Interviewer: The target is a DUF4440 domain-containing protein from Cytophagales: MPTTATSIRDEIRRANDTFEASFARGDSAAIARLYTDGGVVLPTGMEPIQGTAGIQAFWQGAMEMGIKQVKLKTREVEELEDTAIELGNYTLFAGNGQQIDQGKYMVVWKEQGGHWKLHQDIWNTNIPAAS

The starting binder is an antibody Fv: VH: QVQLQQPGAELVKPGASVKLSCKASGYTSTWPWMNWVKQRPGQGLEWIGNVFALSGYTNYNEKFKNKATLTVDTSSSTAYMQLSSLTSDDSAFYYCVRKDLLHSFYWGQGTLVTVSA VL: EIVMTQAAPSVPVTPGESVSISCRSSKSLLDGNGYASLNWFLQRPGQSPQLLIYRASDRASGVPDRFSGSGSETAFTLRTSRVEAEDVGVYYCMQNLQLPYTFGSGTKLELK

The two are predicted to dock like this:
């Protein structure tokens, strides 16, 4: 039975599960639909990328460059009325399941059309620069 | 403007090793894979492997697994390929190649390695 | 490993002609979104390869519109209309769907 409401943490987990599954099957369009219409990703070395078409092209590019799987682990969620802030850790895998990166992210979530969606998405690696 | 700088030529003796450099400038990449490609004079192109500049993680073509070692130095934005136990079959152009997220490929000018007694 | 085959080692051409260059893969190059992971490069004499076409049919930035690509899962064609002197060189197809990335053997476009 549904309770009073699905918690924001549960909705974030479901969206992250969908993100992970969509990435694993190479479906950049499905990933882009997890963002709000005005959503933005903030990748290292690029200007911000805003909007569904740009976000789809960005994640498509990642897949084409050999990133085949992502794992997302939520650490904290802070709910602020119509906004939620997620802190978490990510792990990236190449083909064969080999880990190639590990880091942390912050996502600002907004409700759109009755669903919580990624609105602002920033991340960076935990791997120290080589010397 | 993305630039990959490679030395023009290396003359080396059989049995020795050589370490080829590829210095990247003009960009920072979200997923910085550096690829290496071999081309024997007048012949086709072979992918050797790549290295992920953040972690140093490498993938190798099995053909080159015991010949090439790929590394990076992020502080100087330089990727390296060491070729070991050189023979005349290793005489070739060696290119570094980076693909960006906008479907562009950036090729260095290539280093001609000549293995000669 | 995916084998890329370019059956013609060379194609002689007269300036102004249209020419097609074929490439076949031993496996489907379609990714999860239905895009073919097939690239075409031109290597002019004394130069590094230059990207012409990506995803089988999309023209790279700055590439003249006389170049076009087509193809499906395993069969691909690069076409250039109104061949110019600057189009002379060796054309390579390359797949980047899976490791190891592999190139075709090349097709040399030569002026008659």
């Amino acid at each position: 039975m549904p309770t009073t409401a699905t918690s924001i943490r549960d909705e974030i987990r479901r969206a992250n599960d969908t993100f992970e599954a969509s990435f694993a099957r190479g479906d950049s369009a499905a990933i882009a639909r997890l963002y709000t219409d005005g959503g933005v990703v903030l990748p290292t070395g690029m200007e911000p990328i805003q909007g569904t078409a740009g976000i789809q092209a960005f994640w498509q590019g990642a897949m084409e460059m050999g990133i085949k799987q992502v794992k997302l682990k939520t650490r904290e969620v802070e709910e602020l009325e119509d906004t939620a802030i997620e802190l978490g850790n990510y792990t990236l895998f190449a083909g064969n399941g080999q880990q190639i990166d590990q880091g942390k992210y912050m996502v600002v979530w907004k409700e759109q059309g009755g669903h919580w969606k990624l609105h602002q998405d920033i991340w960076n690696t935990n791997i120290p620069a080589a010397s | 403007q993305v630039q990959l700088q490679q030395p023009g030529a290396e003359l080396v003796k059989p049995g020795a090793s050589v370490k080829l450099s590829c210095k990247a400038s003009g960009y920072t990449s979200t997923w910085p894979w550096m690829n290496w490609v071999k081309q024997r004079p007048g012949q086709g192109l072979e992918w050797i492997g790549n290295v992920f500049a953040l972690s140093g993680y490498t993938n190798y073509n099995e053909k080159f697994k015991n010949k090439a070692t790929l590394t990076v130095d992020t502080s100087s934005s330089t990727a390296y390929m060491q070729l070991s136990s050189l023979t005349s079959d290793d005489s070739a152009f060696y290119y570094c190649v980076r693909k960006d997220l906008l479907h562009s490929f950036y090729w260095g000018q290539g280093t001609l390695v000549t293995v000669s007694a | 490993e995916i084998v890329m085959t370019q059956a013609a080692p060379s194609v002689p051409v007269t300036p102004g002609e249209s020419v097609s260059i074929s490439c076949r893969s031993s496996k489907s190059l379609l990714d999860g979104n239905g895009y073919a992971s097939l690239n075409w490069f031109l290597q002019r004499p004394g130069q590094s390869p230059q990207l012409l076409i990506y995803r089988a049919s999309d023209r790279a930035s700055g590439v003249p519109d006389r170049f076009s690509g087509s193809g499906s899962e395993t069969a691909f064609t690069l076409r250039t209309s109104r061949v110019e002197a600057e189009d002379v060189g060796v054309y390579y197809c390359m797949q980047n769907l899976q490791l190891p990335y592999t190139f075709g053997s090349g097709t040399k476009l030569e002026l008659k």

Where do they meet?

Designer: Heavy-chain W31 and L101 rest on a largely hydrophobic helical patch around target F58 and M65. CDR-H2 covers target I100 on a strand, and CDR-L1 meets target Q60. Numbering is sequential along each chain, with no antibody scheme. The structures, and every verdict on whether binding rises, falls or holds, are computed rather than measured.

Interviewer: The first round is heavy-chain L101P, in CDR-H3. The leucine touches target M46, F58, G61 and M65. Does the replacement reduce binding?

Designer: No, predicted binding increases greatly, and this becomes the incumbent, the design that further replacements build on. Proline keeps those partners. Heavy-chain L102 gains target M46 and A57, while heavy-chain T28 leaves target G45. A more compact residue may let the loop settle better.

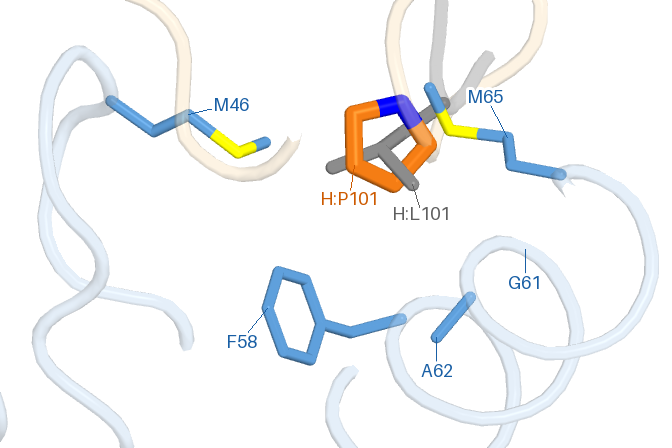
Heavy-chain L101P, with the old side chain gray, the new one orange, and target residues including M46, F58 and M65 blue. Each close-up shows one of several predicted models, with close polar atoms joined by dashes; only those that persist from model to model count as bonds in the text.

Interviewer: Next is heavy-chain T30R+W33F. The threonine touches target P43 and hydrogen-bonds to the T44 backbone; the tryptophan lies against target M65 and bonds to its backbone. Would the pair raise or lower binding relative to the incumbent?

Designer: Lower it, by a large predicted margin, so the incumbent stays. Arginine merely touches target T44, and phenylalanine meets target M65, G66 and I100. The lost hydrogen bonds are a plausible cause, but this round cannot separate the replacements.

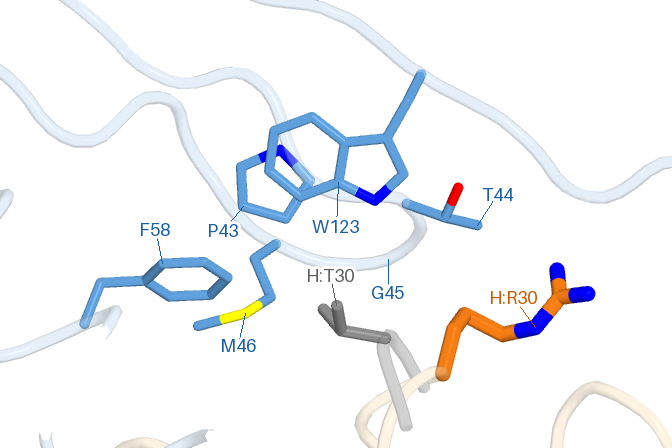
Heavy-chain T30R near target P43, T44, F58 and W123.

Interviewer: Heavy-chain P101 sits against target M46, F58, G61 and M65. Can I make P101V without losing binding?

Designer: Yes, predicted binding holds about steady, though the incumbent keeps proline. Valine has the same partners. Heavy-chain H103 gains a hydrogen bond to target E64, and heavy-chain L102 loses target A57. This suggests that compactness matters more here than proline's ring.

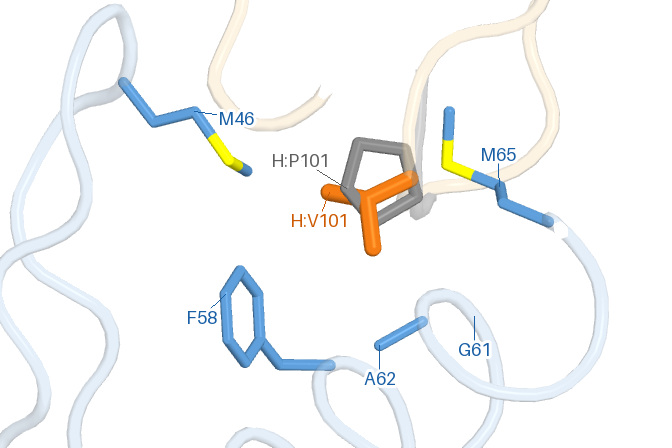
Heavy-chain P101V among target M46, F58, G61 and M65.

Interviewer: Heavy-chain W31 contacts target F58, W59, A62, M65 and I67, while heavy-chain K99 only grazes target E64 and M65. Quick check on W31F+K99L: gain, loss, or wash?

Designer: A predicted gain, and both enter the incumbent. Phenylalanine trades target W59 for L92, leucine rests on target M65, and heavy-chain H103 bonds to target E64. The smaller ring may fit better, or leucine may suit the nonpolar methionine; neither can be credited alone.

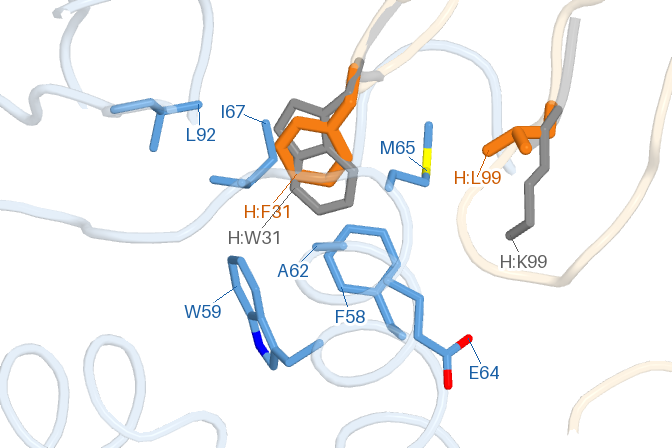
Heavy-chain W31F+K99L with target F58, W59, E64, M65 and L92.

Interviewer: Now heavy-chain S29E + light-chain R55Y. The serine brushes target T44; the arginine lies along target Q60 and E64, forming a salt bridge with the latter. In the model, does this tighten or loosen the complex?

Designer: It loosens the modelled complex severely, and neither is kept. The variant cannot be placed reliably, so its contacts are unknown. Removing a positive partner for target E64 while adding a negative charge could be responsible.

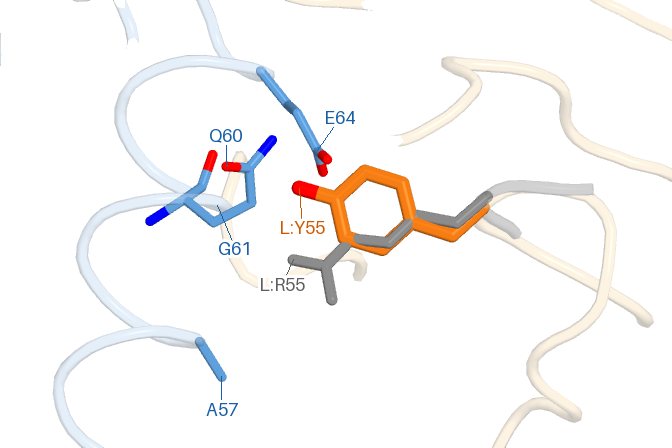
Light-chain R55Y, laid onto the earlier design's pose, beside target A57, Q60, G61 and E64.

Interviewer: Heavy-chain L54, in CDR-H2, leans on target T125. Which way does binding move with L54K?

Designer: Sharply downward in the prediction, so leucine stays. Lysine still touches target T125 and adds a salt bridge to target D101, but light-chain R55 loses its bridge to target E64. That loss, or the cost of stripping water from lysine, may outweigh the new charge pair.

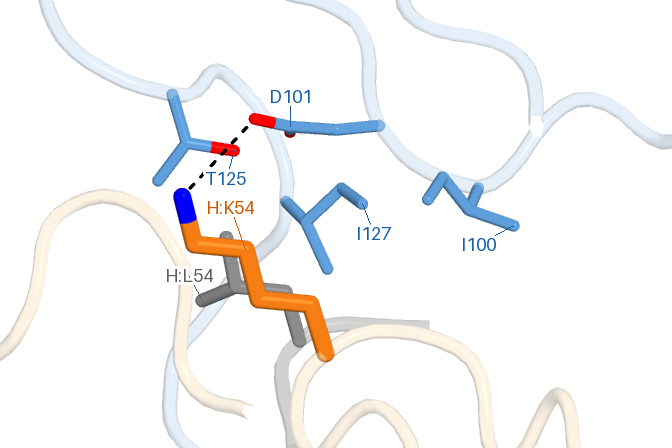
Heavy-chain L54K near target I100, D101, T125 and I127.

Interviewer: Heavy-chain F31 nestles among target F58, A62, M65, I67 and L92. Does F31L reduce binding?

Designer: Yes, predicted binding falls, and phenylalanine remains. Leucine no longer reaches target F58 or L92, and heavy-chain T30 exchanges a hydrogen bond to target T44 for one to W123. The pocket seems to need an aromatic ring's bulk as well as hydrophobicity.

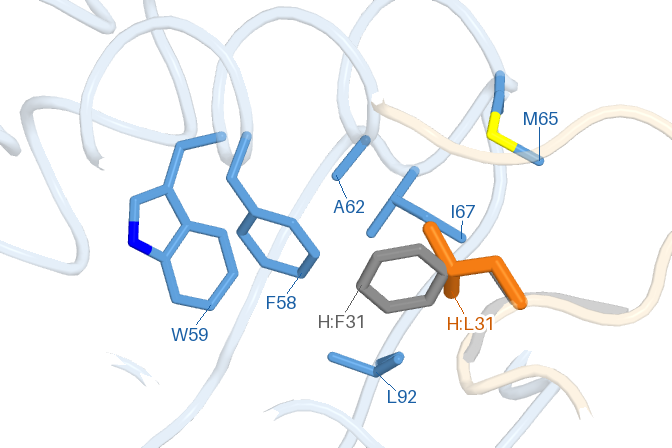
Heavy-chain F31L among target F58, A62, M65, I67 and L92.

Interviewer: Light-chain R55 has its contact with target Q60 and its bridge to E64. Would R55S be expected to raise or lower binding?

Designer: Lower it, the prediction says, so the incumbent stands. Serine makes no lasting contact with the target. This single replacement supports the idea that arginine's reach and charge are useful here.

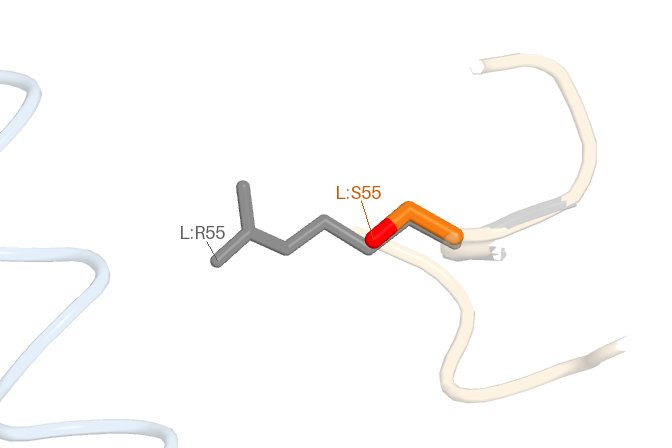
Light-chain R55S, with the old binder laid onto the new pose and no target residue close enough to draw.

Interviewer: Heavy-chain F52 presses against target I100. Can I make F52V without worrying about binding?

Designer: No, predicted binding drops steeply, and valine is discarded. It scarcely reaches target I100. Despite some new contacts elsewhere, heavy-chain W33 loses its bond to target M65, and heavy-chain P101 leaves target M46. The large ring probably both covers the isoleucine and supports neighbouring loops.

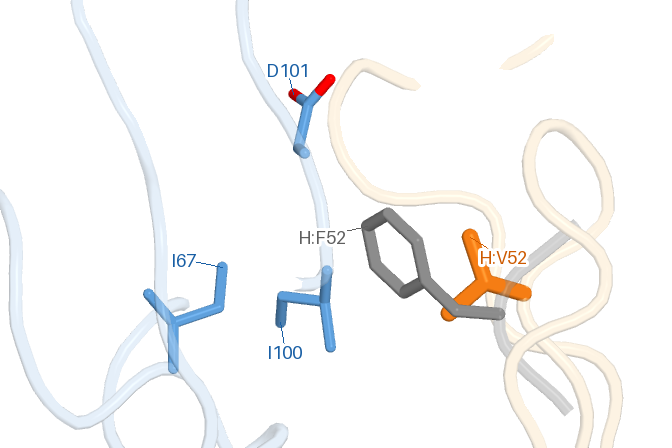
Heavy-chain F52V beside target I67, I100 and D101.

Interviewer: Take heavy-chain D100G + light-chain N33S. The aspartate skims target M65; the asparagine hydrogen-bonds to target S28, Q60 and the G26 backbone. Gain, loss, or wash?

Designer: A computed loss, so neither carries forward. Glycine remains marginal to target M65, and serine keeps the bonds to target G26 and Q60 but misses S28. Either the missing bond or a floppier CDR-H3 could explain it.

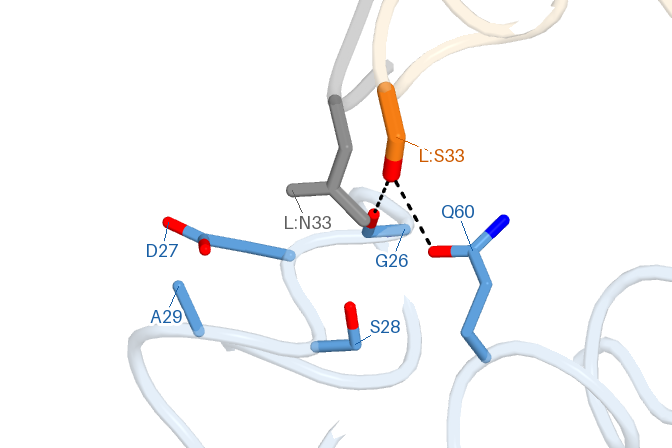
Light-chain N33S near target G26, S28 and Q60.

Interviewer: What about heavy-chain W33F + light-chain G32Y? The tryptophan touches target M65 and I100 and bonds to the M65 backbone; the glycine hardly meets target R25. Does the complex tighten or loosen?

Designer: Neither; modelled binding is about the same, and the incumbent is retained. Phenylalanine lacks the hydrogen bond but contacts target M65, G66, I67 and I100, while tyrosine covers target R25, G26 and D27. This points toward heavy-chain T30R as the trouble in the second round, although the tyrosine could be masking a cost of losing tryptophan.

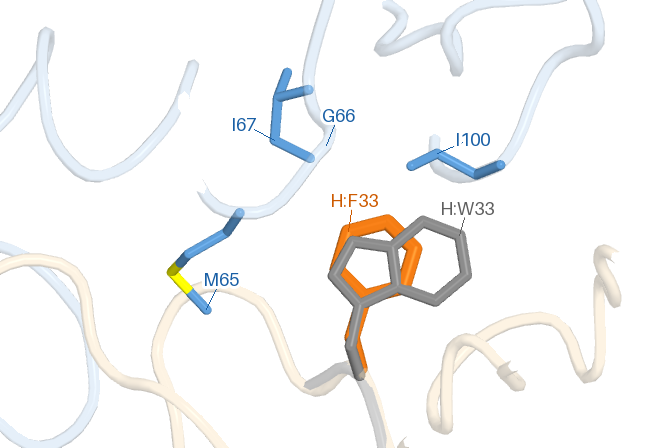
Heavy-chain W33F with target M65, G66, I67 and I100.

Interviewer: Heavy-chain L102 lies on target M46 and A57. In which direction does L102Q move binding?

Designer: Far downward, as computed, so leucine is kept. No dependable bound arrangement emerges. A polar amide presumably suits those nonpolar side chains poorly, since they cannot replace the hydrogen bonds it makes with water.

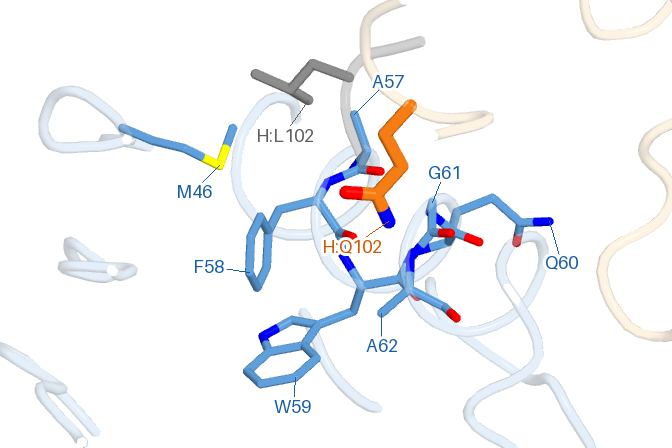
Heavy-chain L102Q, laid onto the earlier design's pose, near target M46, A57 and F58.

Interviewer: Back to heavy-chain F31 and its pocket of target F58, A62, M65, I67 and L92. Does F31D reduce binding?

Designer: Yes, the predicted reduction is large, and the incumbent is unchanged. The model finds no trustworthy placement. Aspartate would leave the pocket underfilled and bury a charge, which may be why it fares worse than leucine.

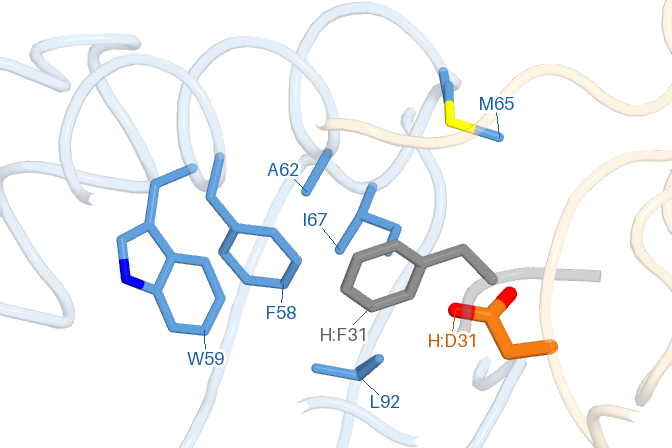
Heavy-chain F31D with target F58, A62, M65, I67 and L92.

Interviewer: Heavy-chain W33 still touches target I100 and M65, bonding to the latter's backbone. Would W33P raise or lower binding?

Designer: Lower it greatly, by the prediction, so tryptophan stays. Proline makes only glancing contact with target M65, the antibody shifts, and heavy-chain T30 loses its hold on target P43 and T44. Unlike phenylalanine, proline removes the aromatic surface, and it may also distort CDR-H1.

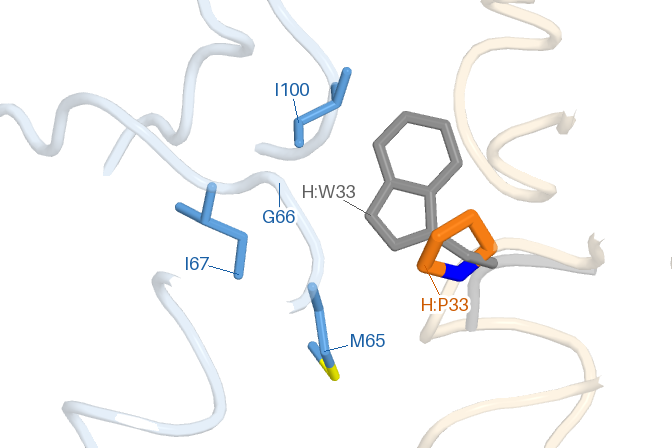
Heavy-chain W33P beside target M65, G66, I67 and I100.

Interviewer: Light-chain N96, in CDR-L3, just brushes target E64. Can I make N96Y without losing binding?

Designer: Yes, binding is predicted to improve, and this becomes the incumbent. Tyrosine lies against target E64, and heavy-chain D100 gains contact with target M46. The larger side chain probably fills space that asparagine leaves open.

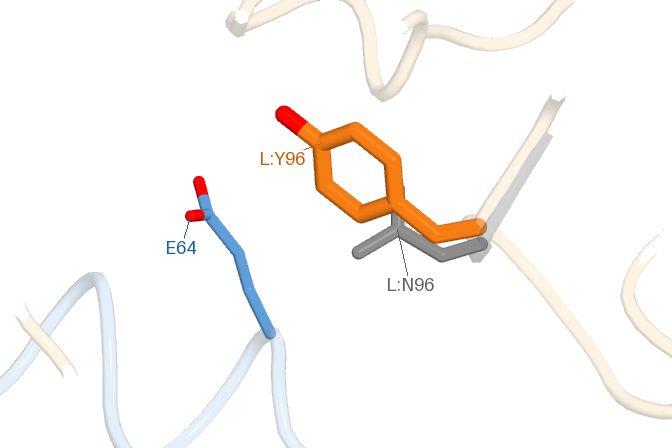
Light-chain N96Y beside target E64.

Interviewer: Which design comes out best overall?

Designer: The one with heavy-chain W31F+K99L+L101P and light-chain N96Y. Its predicted binding is far better than the starting antibody's, and its interface is modelled with confidence.

Its sequence is: VH: QVQLQQPGAELVKPGASVKLSCKASGYTSTFPWMNWVKQRPGQGLEWIGNVFALSGYTNYNEKFKNKATLTVDTSSSTAYMQLSSLTSDDSAFYYCVRLDPLHSFYWGQGTLVTVSA VL: EIVMTQAAPSVPVTPGESVSISCRSSKSLLDGNGYASLNWFLQRPGQSPQLLIYRASDRASGVPDRFSGSGSETAFTLRTSRVEAEDVGVYYCMQYLQLPYTFGSGTKLELK

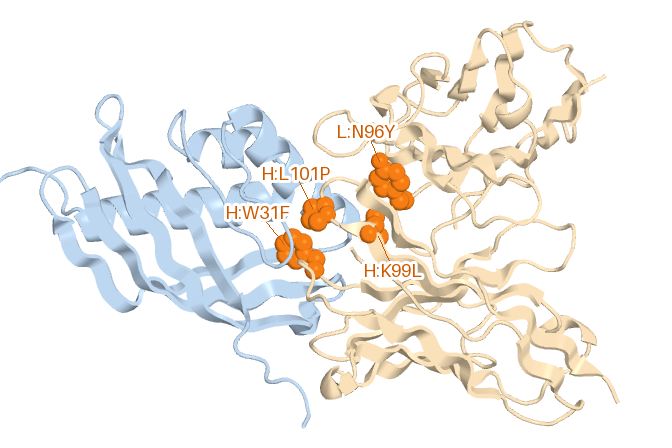
The whole final complex, with the target pale blue, the binder pale orange, and side chains that differ from the start as orange spheres.

Interviewer: So what does this target want from a binder?

Designer: The predictions favor a well-fitted hydrophobic centre. That means phenylalanine at heavy-chain 31 for the pocket around target F58 and L92, compact proline or valine at heavy-chain 101, and leucine at heavy-chain 102 against target M46 and A57. Heavy-chain L99 also fits, though its own contribution is unresolved. Aromatic rings at heavy-chain 33 and 52 cover target M65 and I100, and heavy-chain L54 covers target T125.

Around that centre, they favor light-chain R55 and Y96 beside target E64. They also lean toward keeping the hydrogen bonds of heavy-chain T30 and light-chain N33, although that evidence comes from paired replacements.

They disfavor charged or polar residues at heavy-chain 31, 54 and 102, even where a salt bridge forms, as well as swapping the central aromatics for smaller aliphatic residues or taking away the arginine that pairs with target E64.